The site on this target, an EthD domain-containing protein from Sphingomonadales, poses a problem of mixed chemistry. Proline, leucine, valine and tyrosine side chains lie among lysine, arginine and aspartate, so a binder has to cover nonpolar surface while accommodating the charges around it.

Target sequence: MVGISTVALIERRVDISRSLFTRYWRDVHGVMAARIPGFASYTQYHVTPIDASAEPFEGIAIVTYRTEDDRAGLIHSEVTQHIHLDEQNVFRRALLYNLEEGASRHLCGSAEAEGQVMFVVVEAGHDSDAALAALNDTAIYLAAYDLRGGDPSRWNLTDAGERIFIALLHGIWPDRDSAIAASRSCDGVAYLLDERHVMVKDGRATPVGLRGLDAVKTIEEAGADNQLTDAVVRAVYGTSAAP

Starting binder, a 70-residue minibinder: GIYDIDTDELVDEIEKLANSILEENPDISEEELRDIVKKEFKKLYSDEEFEFVANFINQLVAFLYGEFKK

All structures and binding changes here come from a computational model that assesses predicted interfaces, and none is measured. The binder meets the target mainly through its first and third helices. Each step makes one edit to the best design so far, the incumbent.

## Step 1: A62D

Computed against the incumbent, A62D is negative for binding. The binder's Ala62, in helix 3, rests against target Arg204 and hydrogen-bonds to it through the backbone. Aspartate keeps both interactions and adds a salt bridge, but binder Thr7 loses its hydrogen bond to the target's Arg211 backbone. The new ion pair may not repay the cost of desolvating a carboxylate. Alanine stays.

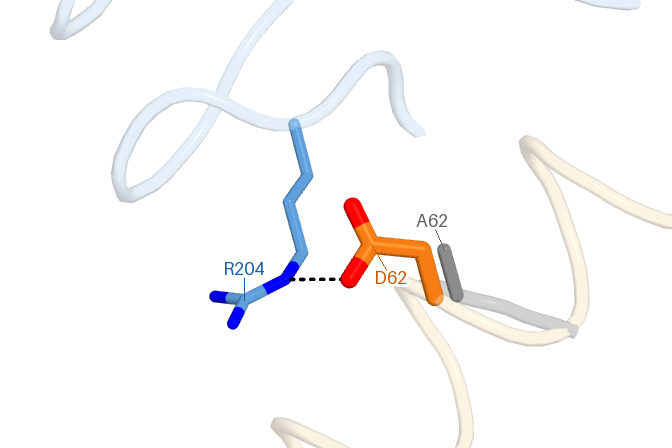
A62D beside target Arg204, with the old side chain gray, the new one orange and target residues blue. These views use one predicted model apiece and draw its polar contacts as dashes; the description keeps to bonds found in a majority of the models.

## Step 2: F56H

The F56H variant is predicted to engage the target less strongly than the incumbent. Phe56, in binder helix 3, lies against target Leu210 and Tyr237. Histidine only grazes these and target Arg35, suggesting that a smaller, more polar ring covers this patch poorly. The edit is dropped.

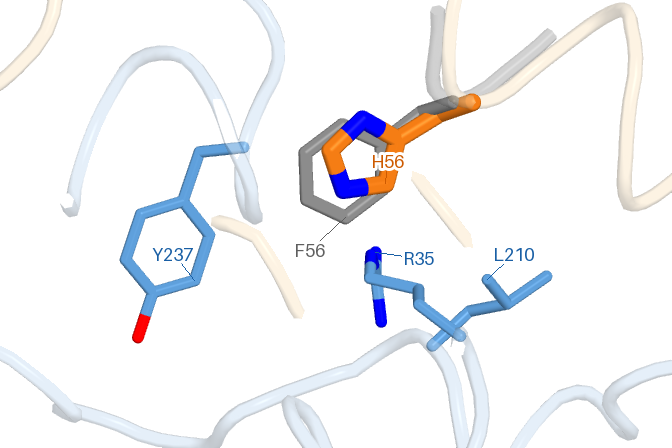
F56H with target Arg35, Leu210 and Tyr237.

## Step 3: G66A

For G66A, predicted affinity improves on the incumbent. Gly66, late in binder helix 3, has no steady contact with the target, whereas alanine reaches target Arg204. The methyl group probably helps by meeting the arginine's aliphatic stem, and perhaps by steadying the helix. G66A is carried forward.

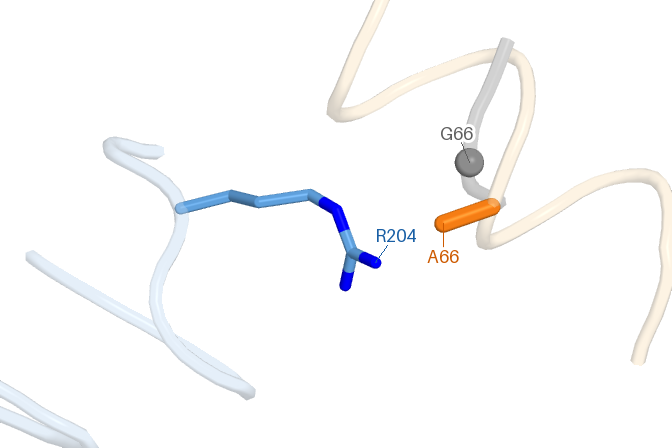
G66A beside target Arg204.

## Step 4: D8S

D8S computes as a gain in binding over the incumbent. Asp8, in binder helix 1, contacts target Arg211 and Leu213 and forms a salt bridge with the arginine. Serine keeps the packing and trades the bridge for a backbone-to-backbone hydrogen bond with Arg211, while binder Phe56 gains contact with target Tyr237. A small neutral residue may let the main chains settle closer. The incumbent now carries D8S and G66A.

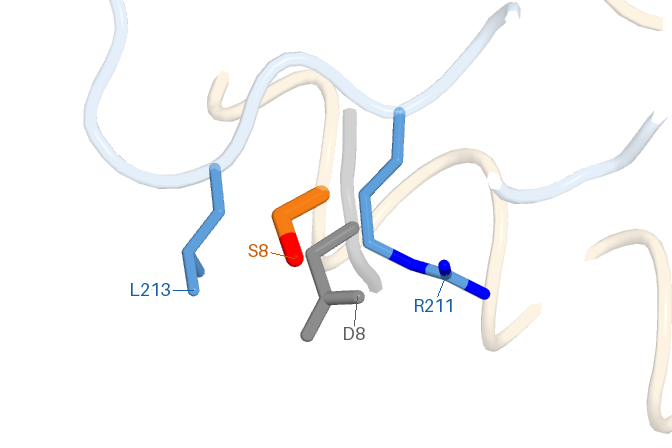
D8S with target Arg211 and Leu213.

## Step 5: E67P

The E67P variant is expected to bind far less strongly than the incumbent. Glu67, near the end of binder helix 3, leans on target Lys201 and pairs with its charge, despite the nearby target Asp202. With proline, the model cannot place the binder reliably, so there are no new contacts to read. Proline removes the charge and a backbone NH that a helix normally uses, and either could matter. Glutamate stays.

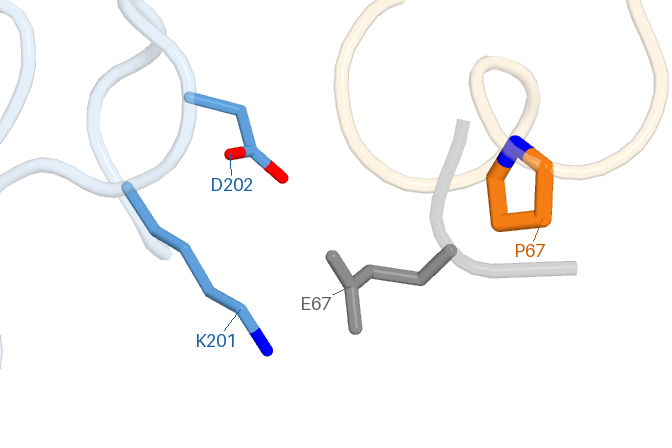
E67P with target Lys201 and Asp202.

## Step 6: E67T

With E67T, predicted affinity falls far below the incumbent's, and again the binder's placement is uncertain. Threonine keeps the backbone NH, so that proline peculiarity cannot explain both results. Both replacements give up the salt bridge to target Lys201, a likely shared cause, although both also suit a helix less well than glutamate. This edit is discarded too.

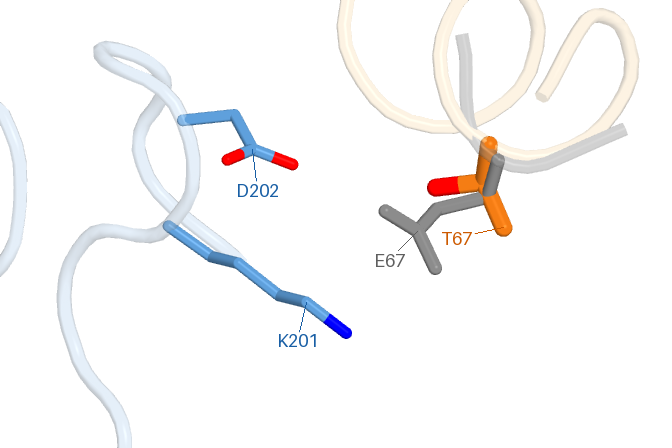
E67T with target Lys201 and Asp202.

## Step 7: Y3W

Modelled against the incumbent, Y3W is positive for binding. Tyr3, in the binder's N-terminal loop, hydrogen-bonds to target Asp230 and touches Val233. Tryptophan gives up that bond but spreads across target Leu228, Thr229 and Val233. The broader ring apparently gains more from covering surface than the hydroxyl did from its polar partner. Y3W joins the incumbent.

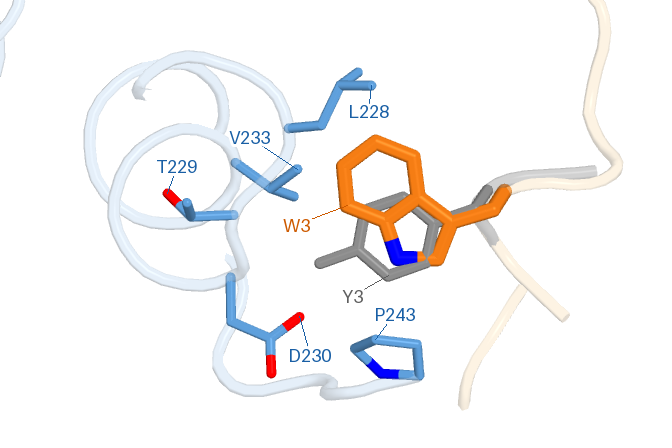
Y3W with target Leu228, Thr229, Asp230, Val233 and Pro243.

## Step 8: F56H

In this updated background, the F56H variant is predicted to hold the target less strongly than the incumbent. Histidine now hydrogen-bonds to target Arg35 and keeps contact with Tyr237, but lacks phenylalanine's packing on Leu210. Binder Thr7 also loses its bond to the target's Arg211 backbone. A polar partner seems insufficient compensation for the nonpolar contact, and Phe56 stays.

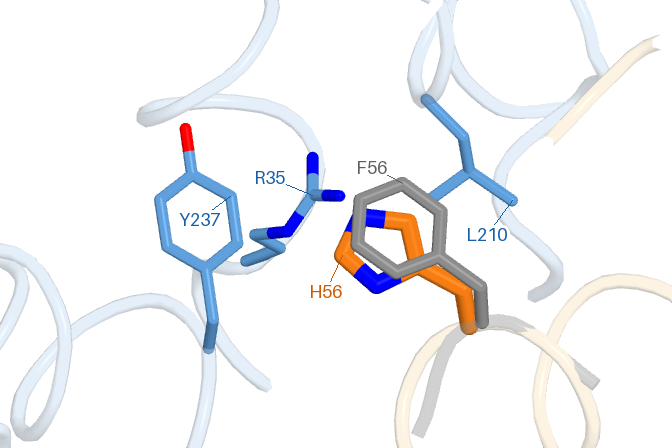
F56H with target Arg35, Leu210 and Tyr237.

## Step 9: S46T

Predicted affinity with S46T is about level with the incumbent's. Position 46 lies in a binder loop, where neither serine nor threonine makes lasting contact with the target, so the extra methyl presumably has nothing to act on. Serine is retained.

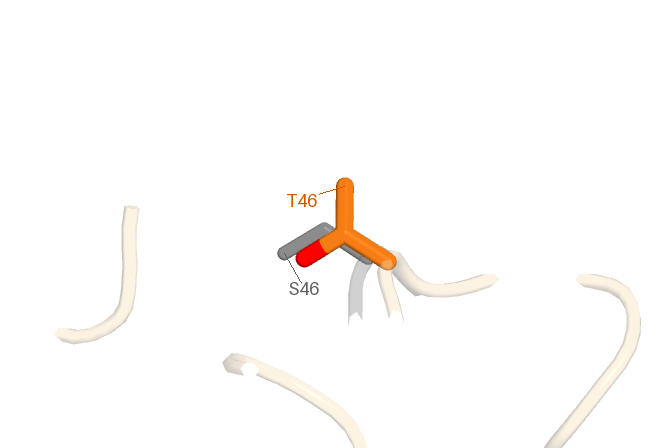
S46T, with no target residue near enough to be drawn.

## Step 10: A62D

Computed against the present incumbent, A62D weakens binding. Binder Ala62 now only brushes target Arg204, while aspartate packs against it and forms a salt bridge. The contacts look richer and do not explain the decline. Desolvation, or aspartate's low helix propensity, would fit both attempts. Alanine remains.

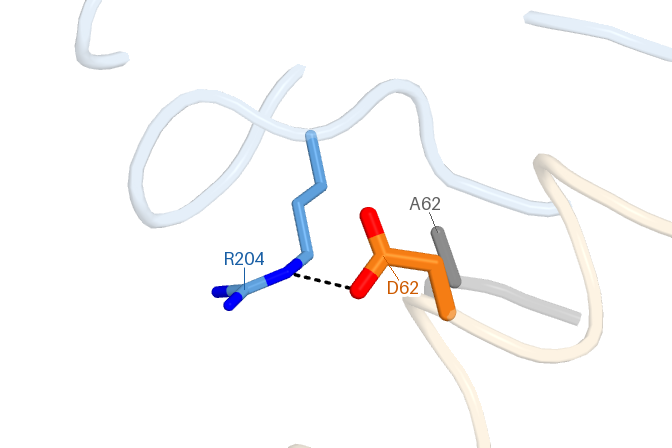
A62D beside target Arg204.

## Step 11: Q59A

The Q59A variant is expected to engage the target much more weakly than the incumbent. Gln59, in binder helix 3, sits against target Leu210. Alanine still touches that leucine, but binder Asn55, a turn away, no longer packs on target Tyr237. The longer side chain may help seat the helix, though the contacts only partly account for so large a loss. The edit is dropped.

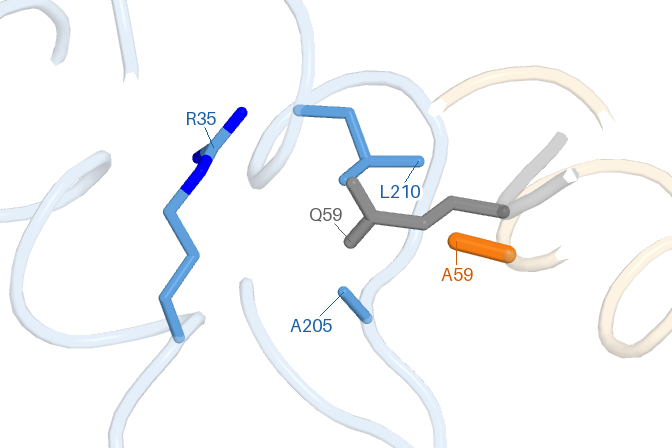
Q59A with target Arg35, Ala205 and Leu210.

## Step 12: I36K

For I36K, modelled affinity is essentially that of the incumbent. Position 36 is in binder helix 2, and neither isoleucine nor lysine steadily touches the target. That likely explains why even an added charge goes unnoticed. Isoleucine is kept.

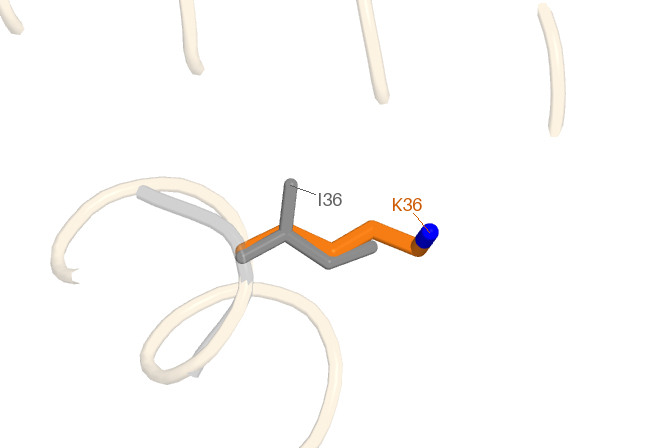
I36K, with no target residue close enough to appear.

## Step 13: L60Q

L60Q computes as strongly negative for binding relative to the incumbent. Leu60, in binder helix 3, nestles against target Pro207 and Leu210. The glutamine variant has no dependable docked arrangement, so its contacts are unknown. Plausibly, an amide finds no hydrogen-bond partners among these hydrocarbon side chains. Leucine stays.

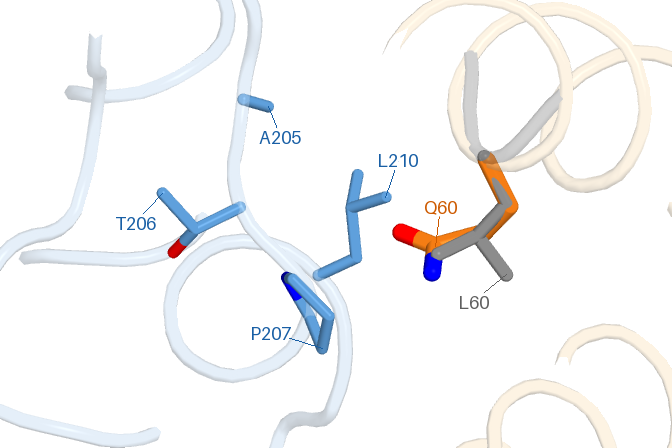
L60Q, laid onto the earlier design's pose, with target Ala205, Thr206, Pro207 and Leu210.

## Step 14: V11R

The V11R variant is predicted to bind far less strongly than the incumbent. Val11, in binder helix 1, fits against target Pro207, Leu210 and Arg211. Arginine keeps only the proline contact and brings its positive charge near Arg211. Binder Ser8 loses its backbone bond to Arg211 and its contact with target Leu213, and binder Asp12 loses its salt bridge to Arg211. Meanwhile binder Trp3 picks up target Leu213 and Val216, and binder Asp6 approaches the like-charged target Asp214. Bulk and repulsion appear to displace the helix, and valine is retained.

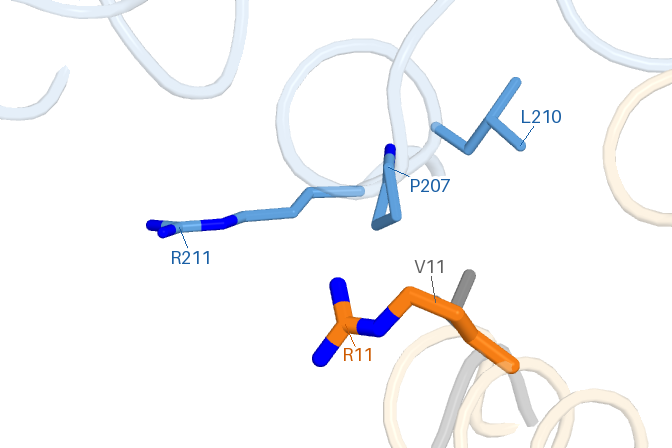
V11R with target Pro207, Leu210 and Arg211.

## Step 15: F56M

With F56M, predicted affinity declines from the incumbent's. Methionine contacts target Leu210 and Tyr237 just as phenylalanine does, and binder Trp3 gains target Val216, so the contacts alone offer no explanation. Taken with histidine, the result suggests that this position needs a side chain that is both nonpolar and broadly aromatic. Phe56 stays.

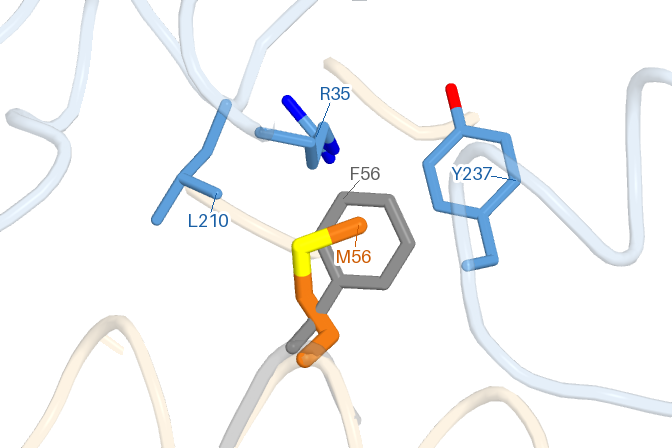
F56M with target Arg35, Leu210 and Tyr237.

## The resulting design

The best design carries Y3W, D8S and G66A. It is predicted to bind far better than the start, with a confidently modelled interface.

Final sequence: GIWDIDTSELVDEIEKLANSILEENPDISEEELRDIVKKEFKKLYSDEEFEFVANFINQLVAFLYAEFKK

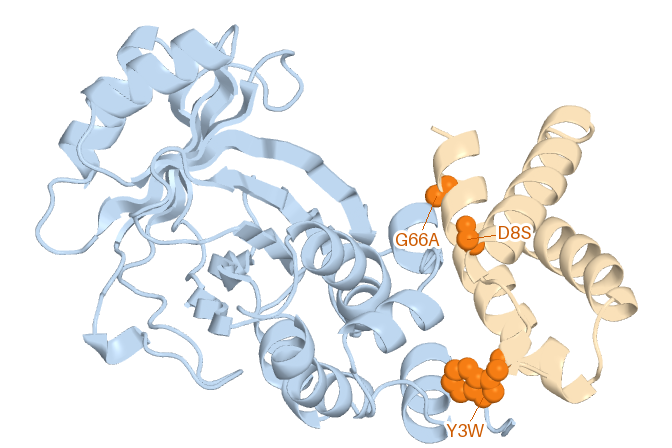
The final complex, with the target pale blue, the binder pale orange and side chains that differ from the start as orange spheres.

## What the target wants

The predictions favor nonpolar cover over target Pro207, Leu210 and Tyr237, supplied by binder Val11, Phe56 and Leu60, with the long side chain of Gln59 alongside. Binder Phe52, Asn55 and Phe63 extend this face but go untested. At the binder's N-terminus, they prefer a broad ring at position 3 over target Leu228, Thr229 and Val233.

Around the charges, they favor small neutral residues: serine at binder position 8 beside target Arg211, and alanine at 62 and 66 beside target Arg204. Binder Glu67, paired with target Lys201, is worth keeping, but an extra salt bridge is no guarantee of better predicted binding.

They argue against aspartate at binder position 62, arginine at 11, glutamine at 60, histidine or methionine at 56, alanine at 59, and proline or threonine at 67. The edits tried away from the interface, at 36 and 46, make little computed difference.